# Shaping a nanobody interface against a Synechococcus helix-turn-helix protein

The target is a helix-turn-helix domain-containing protein from an unclassified Synechococcus.

Target sequence: MDTPQQWVAESEAAELLAIKNSTIRTMRRDRRLEPGTHWIYATGTPNGPVTYNVTAIRESMAQRTKEMVAAEAQRRAALRKEKQDSIETFSNDPSVRAGS

Starting nanobody, numbered sequentially along the chain: QVKLEESGGGSVQTGGSLRLTCAASGRTDSIYRVGWFRQAPGKEREFVSGIYWLSGGPGYADSVKGRFTISRDNAKNTVDLQMNSLKPEDTAIYYCAARTGFSGSVSELFYQYWGQGTQVTVSS

None of these binders has been made or tested, and all structures and binding effects described here are computed predictions.

## CDR2 beside target Glu67 and Gln74

Trial 1 changes binder Ser55 to Tyr. Predicted binding is reduced relative to the starting design, which remains the reference, the best design so far. Ser55 lies against target Glu67 and hydrogen-bonds to it, while its backbone bonds to target Gln74. With tyrosine, the model cannot place the binder with confidence, so there are no new contacts to inspect. A large ring may simply not fit where serine's short hydroxyl side chain approaches the helix.

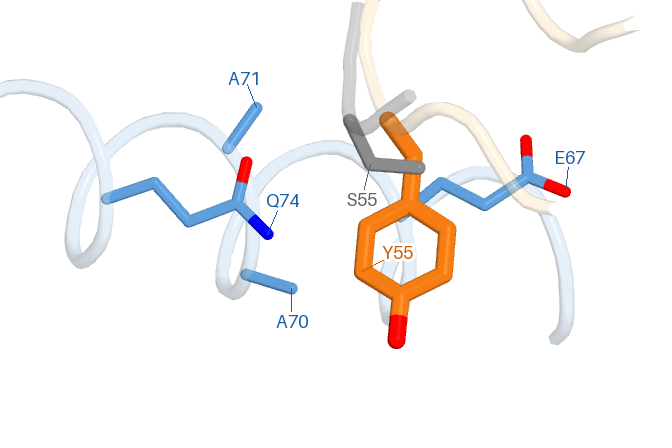
Binder Ser55 to Tyr near target Glu67 and Gln74, with the old side chain in gray, the new one in orange and target residues in blue. These views use one predicted model apiece and draw its polar contacts as dashes; the discussion ignores those that don't recur across predictions.

## CDR3 along the target loop from Arg31 to Glu34

Trial 2 makes two changes in the binder, Thr100 to Ile and Phe102 to Trp. The modelled interface improves, and this design becomes the reference. Thr100 hydrogen-bonds to the backbone of target Arg31, whereas Ile100 rests against that arginine and uses its own backbone to bond to target Arg32. Although arginine ends in a charge, its hydrocarbon stem can support a nonpolar neighbor.

Trp102 retains the phenylalanine's packing against target Arg32, Met61 and Arg64, along with its backbone hydrogen bonds to Arg32 and Ser60, and the larger ring also reaches target Met27. Elsewhere, binder Gly101 and Gln112 lose their contacts with Arg31. The added nonpolar packing plausibly outweighs those losses, but the gain cannot be assigned to either change alone.

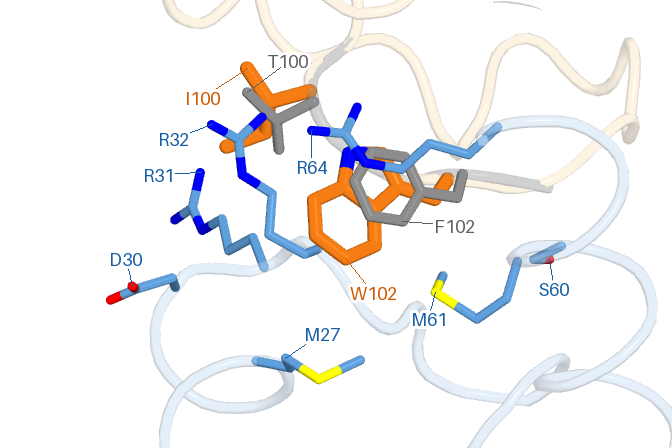
Binder Thr100 to Ile and Phe102 to Trp, with target Met27, Arg31, Arg32, Met61 and Arg64.

In trial 3, the change is binder Arg99 to Lys. The variant comes out ahead in the prediction, and Lys99 is carried forward. Both side chains are positively charged and both form a salt bridge with target Glu34, so the contacts do not explain the gain. Lysine's smaller charged group may be easier to accommodate here.

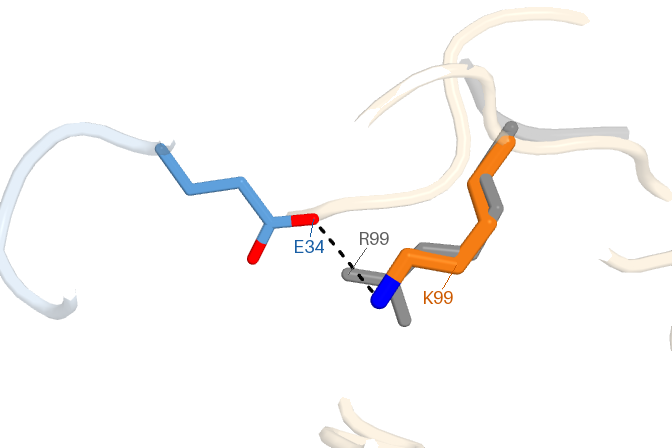
Binder Arg99 to Lys beside target Glu34.

## CDR1 at target Arg32

Trial 4 changes binder Ser30 to Gly. Predicted binding is essentially unchanged, and the reference keeps serine. The hydrogen bond to target Arg32 comes from the backbone at this position, which probably explains why the side chain can go. Binder Leu54 also picks up contacts with target Met68 and Ala71, with no clear net benefit.

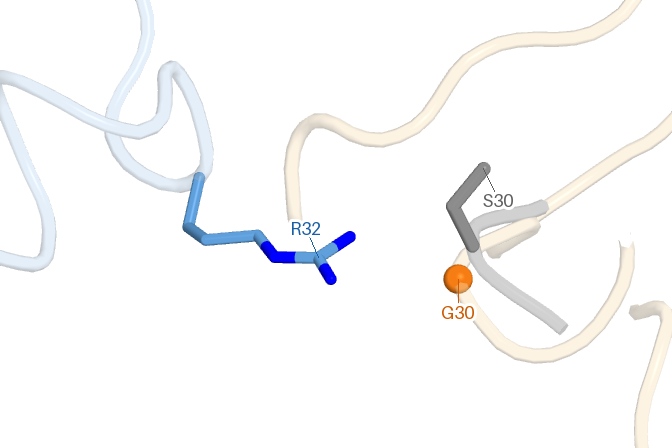
Binder Ser30 to Gly beside target Arg32.

## CDR2 and CDR3 across the target helices and loop

Trial 5 combines binder Tyr52 to Arg, in CDR2, with Trp102 to Leu, in CDR3. By the model, this variant is far less likely to bind, and neither change is kept. Tyr52 lies against target Gln63 and Glu67, and arginine replaces that packing with a salt bridge to Glu67. Leu102 keeps the backbone bond to target Arg32 and touches target His38, Ser60 and Met61, but lacks the tryptophan's packing against Met27, Arg32 and Arg64.

The binder also shifts on the target. Its Ser30 backbone switches from Arg32 to Arg64 and its Leu54 meets Met68 and Ala71, while Ser55 loses its bond to Gln74 and Lys99 its salt bridge to Glu34. A new charge pair apparently cannot make up for this much disruption, though either change could be responsible for it.

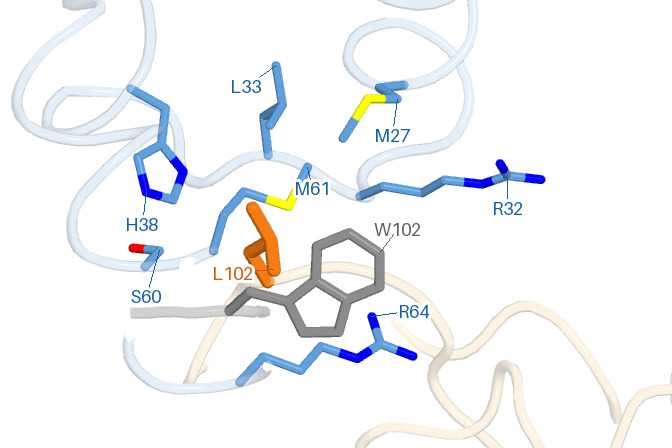
Binder Trp102 to Leu among target Met27, Arg32, His38, Ser60, Met61 and Arg64.

Trial 6 changes binder Ile100 to Leu. It comes out behind in the prediction, so isoleucine stays. Leucine preserves the backbone hydrogen bond to target Arg32 but no longer rests against Arg31. Binder Gly101 regains its backbone bond to Arg31 and binder Leu54 touches target Met68, yet these do not compensate. The two side chains have the same size and differ in where they branch, which suggests that isoleucine's branch close to the backbone puts nonpolar surface where Arg31 can use it.

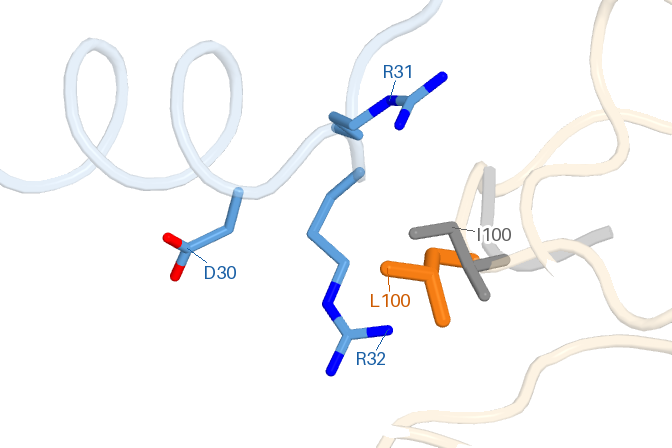
Binder Ile100 to Leu near target Asp30, Arg31 and Arg32.

Trial 7 pairs binder Tyr52 to Ser with Trp102 to Phe. Predicted binding is greatly reduced, and the reference stands. No reliable arrangement of the complex emerges. Serine is probably too short to cover target Gln63 and Glu67 as tyrosine does, and phenylalanine lacks the contact with target Met27 in the starting design. That design does dock with Phe102, so suspicion falls on the loss of Tyr52, but this trial does not separate the two.

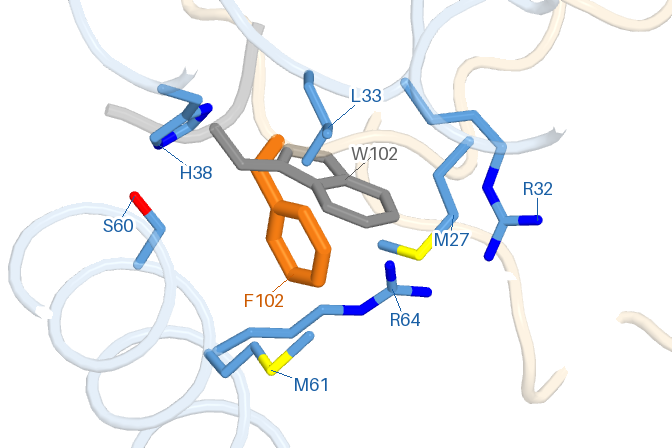
Binder Trp102 to Phe among target Met27, Arg32, Met61 and Arg64.

In trial 8, the changes are binder Ser55 to Trp and Ile100 to Trp. The modelled interface deteriorates sharply, and both are discarded. Trp55 reaches target Met68 but gives up the serine's hydrogen bonds to Glu67 and Gln74. Trp100 keeps the backbone bond to target Arg32 and loses the packing against Arg31. Binder Gly101 again bonds to Arg31, while binder Tyr52 slips off target Gln63. As in the single changes at these positions, the fit of the original residue seems to matter more than the nonpolar surface a replacement offers.

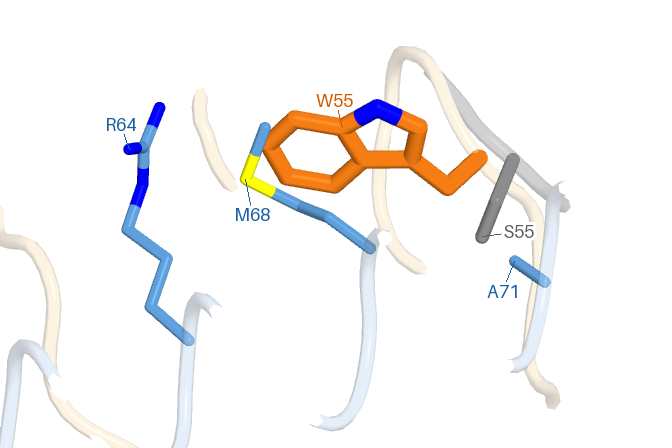
Binder Ser55 to Trp near target Arg64, Met68 and Ala71, with the old binder laid onto the new pose.

## CDR3 at target Glu34

Trial 9 changes binder Ser103 to Gly. The variant is more likely to bind, by the model, and becomes the reference, now carrying Lys99, Ile100, Trp102 and Gly103. Serine hydrogen-bonds to target Glu34, and glycine holds the same partner through its backbone. Having no side chain, glycine takes up little room and permits backbone angles that other residues disfavor. Either property could help the loop settle next to Trp102.

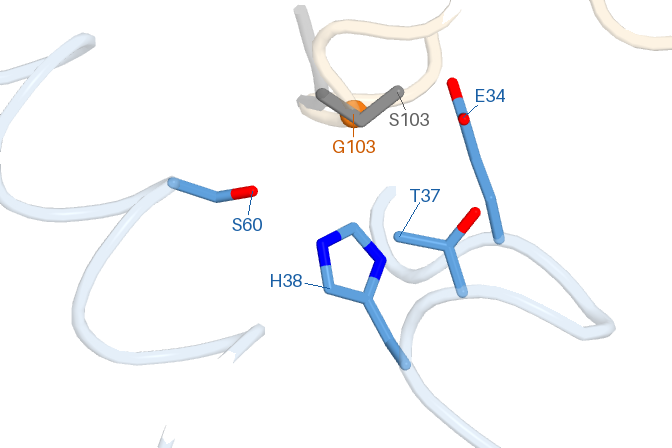
Binder Ser103 to Gly near target Glu34, Thr37, His38 and Ser60.

## CDR1 and CDR2 along the helix bearing Arg64 and Glu67

Trial 10 brings together binder Ser30 to Asn and Tyr32 to Ile, both in CDR1. Predicted binding is reduced, and the reference is retained. Asn30 makes the same backbone bond to target Arg32 as serine. Tyr32, however, lies against target Arg64, whereas Ile32 only grazes Arg32 and Arg64. Binder Tyr52 also loses contact with target Gln63, and binder Trp102 loses its backbone bond to target Ser60. A flat aromatic ring is a good partner for arginine, so its removal is the likelier cause, although the asparagine may contribute.

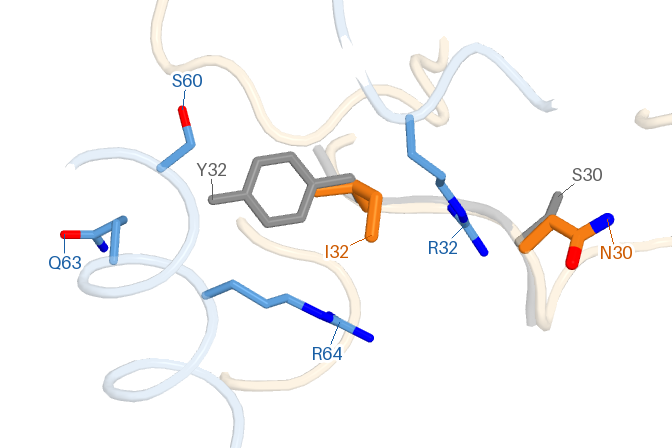
Binder Ser30 to Asn and Tyr32 to Ile, with target Arg32, Ser60, Gln63 and Arg64.

Trial 11 changes binder Tyr32 to Trp and Tyr52 to Arg. The pair comes out far behind in the prediction and is dropped. Locally the contacts look reasonable: Trp32 covers target Arg64 and Glu67, and Arg52 forms a salt bridge with Glu67. Binder Asp29, Leu54 and Trp102 gain contacts as well.

Against this, binder Ser30 and Ile100 lose their backbone bonds to target Arg32, and binder Ser55 loses its bond to target Gln74. These losses span all the CDRs and may reflect a poorer overall fit. Both designs with Arg52 fare badly despite the salt bridge, though each carries another change.

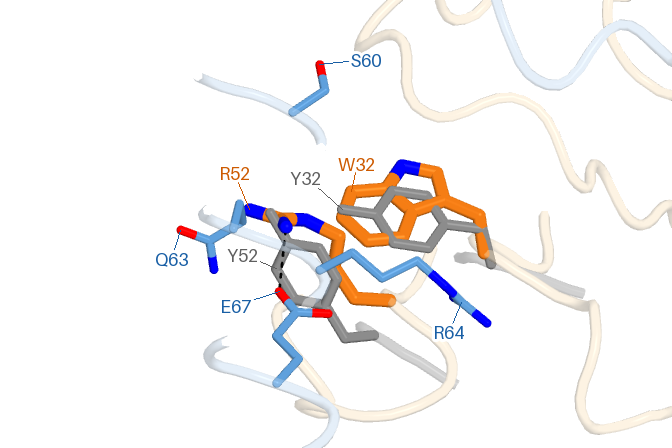
Binder Tyr32 to Trp and Tyr52 to Arg, with target Gln63, Arg64 and Glu67.

Trial 12 alters adjacent CDR2 residues, binder Leu54 to Asp and Ser55 to Gln. By the model, the result is much less likely to bind, so the reference stays. There, Leu54 sits against target Met68 and Ala71, a nonpolar patch, and Ser55 bonds to Glu67 and Gln74. The variant has no dependable docked position. Aspartate would bring a charge to that patch, and glutamine may be too long to reproduce serine's bonds. Either could account for the drop.

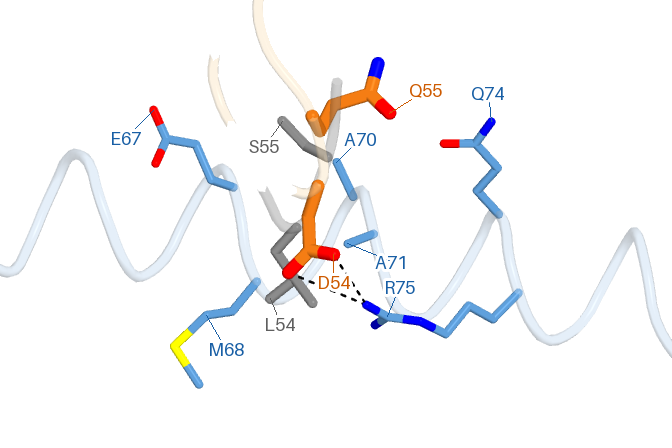
Binder Leu54 to Asp and Ser55 to Gln, with target Glu67, Met68, Ala71 and Gln74.

## CDR3 and CDR1 around target Glu34, Arg32 and Arg64

Trial 13 changes binder Gly103 to Gln. Predicted binding is strongly reduced, and glycine is kept. In the reference, the backbone here comes close enough to bond to target Glu34, but with glutamine the binder's placement becomes uncertain. Glycine is favored over serine, and glutamine falls far short of glycine, a pattern consistent with very limited room.

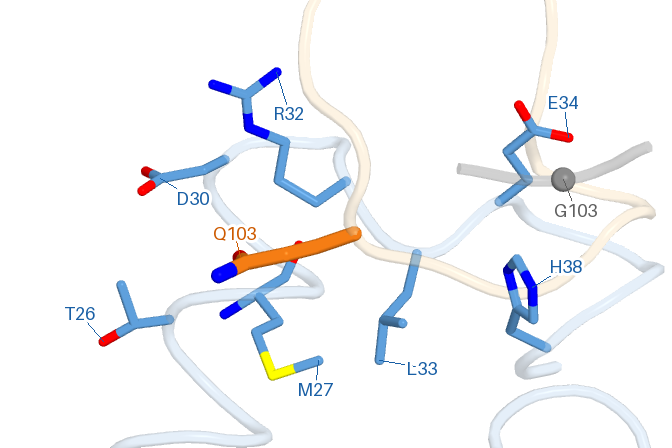
Binder Gly103 to Gln near target Met27, Arg32, Glu34 and His38, with the variant laid onto the earlier design's pose.

In trial 14, the change is binder Ser30 to Ala. The variant comes out about level in the prediction, and serine remains in the reference. The backbone bond to target Arg32 persists, as it does with glycine. This supports the idea that the serine hydroxyl contributes little.

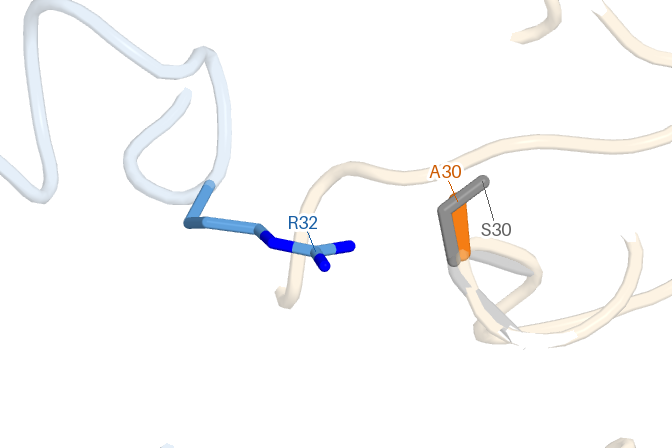
Binder Ser30 to Ala beside target Arg32.

Trial 15 changes binder Tyr32 to Gly. The model makes this design far less likely to bind, and it is set aside. The ring that lies against target Arg64 is gone, and no convincing complex is predicted. Because this change comes alone, it shows more directly than trial 10 that the position matters. Lost packing is a likely reason, and glycine may also loosen CDR1.

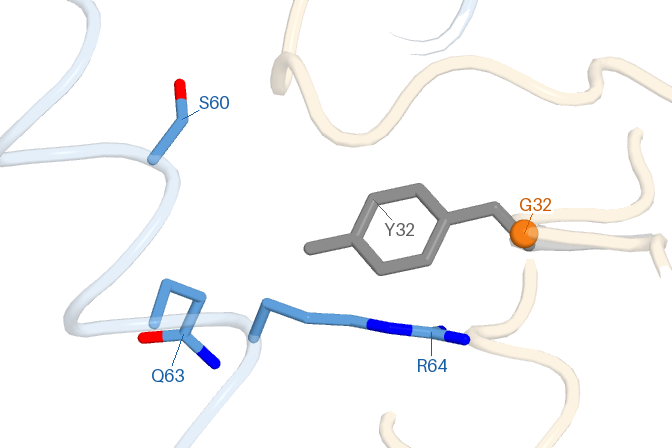
Binder Tyr32 to Gly near target Ser60, Gln63 and Arg64.

## CDR3 near target Arg31

Trial 16 changes binder Tyr113 to Met. Predicted binding is about the same, and the reference keeps tyrosine. Tyr113 only brushes target Arg31, and methionine makes no consistent contact with the target, so there seems to be little at stake in this exchange.

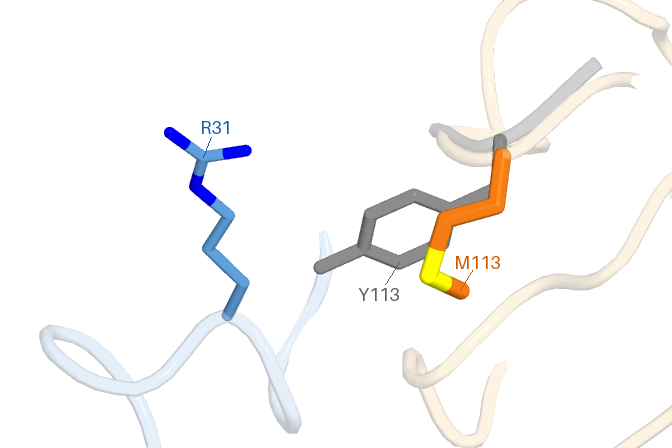
Binder Tyr113 to Met near target Arg31.

## The whole interface

The best design is the reference from trial 9, with Arg99 to Lys, Thr100 to Ile, Phe102 to Trp and Ser103 to Gly, all in CDR3. It comes out far ahead of the starting nanobody in the prediction, although confidence in its modelled interface is only moderate.

Final sequence: QVKLEESGGGSVQTGGSLRLTCAASGRTDSIYRVGWFRQAPGKEREFVSGIYWLSGGPGYADSVKGRFTISRDNAKNTVDLQMNSLKPEDTAIYYCAAKIGWGGSVSELFYQYWGQGTQVTVSS

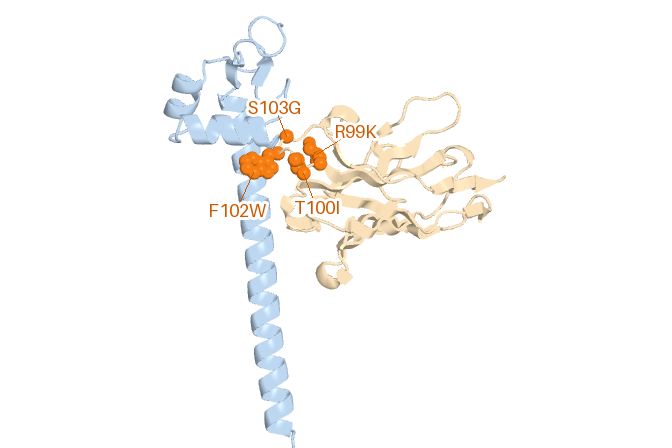
The final complex, with the target in pale blue, the binder in pale orange and the side chains that differ from the start as orange spheres.

The predictions favor a CDR3 that fits closely along the target loop from Arg31 to Glu34. Lysine is preferred to arginine at binder position 99 for the salt bridge with Glu34, and isoleucine to leucine at 100 for packing against Arg31. The favored design has a large aromatic at 102, where tryptophan spans target Met27, Arg32, Met61 and Arg64, although that residue is never varied alone. Glycine suits position 103, and binder Phe110, left unchanged throughout, adds packing against Glu34.

Along the target helix, the predictions favor keeping binder Tyr32 against Arg64, Tyr52 against Gln63 and Glu67, nonpolar Leu54 against Met68 and Ala71, and small, polar Ser55 by Glu67 and Gln74. The evidence for positions 52 and 54 comes only from paired changes. Position 30 works through its backbone and accepts glycine, alanine or serine, while 113 tolerates methinine.

The changes to avoid, by the model, are those that put bulky side chains at binder positions 55 or 103 or strip the ring from 32. Combinations that trade packing at 52 or 54 for a charge are also disfavored, even when a new salt bridge forms.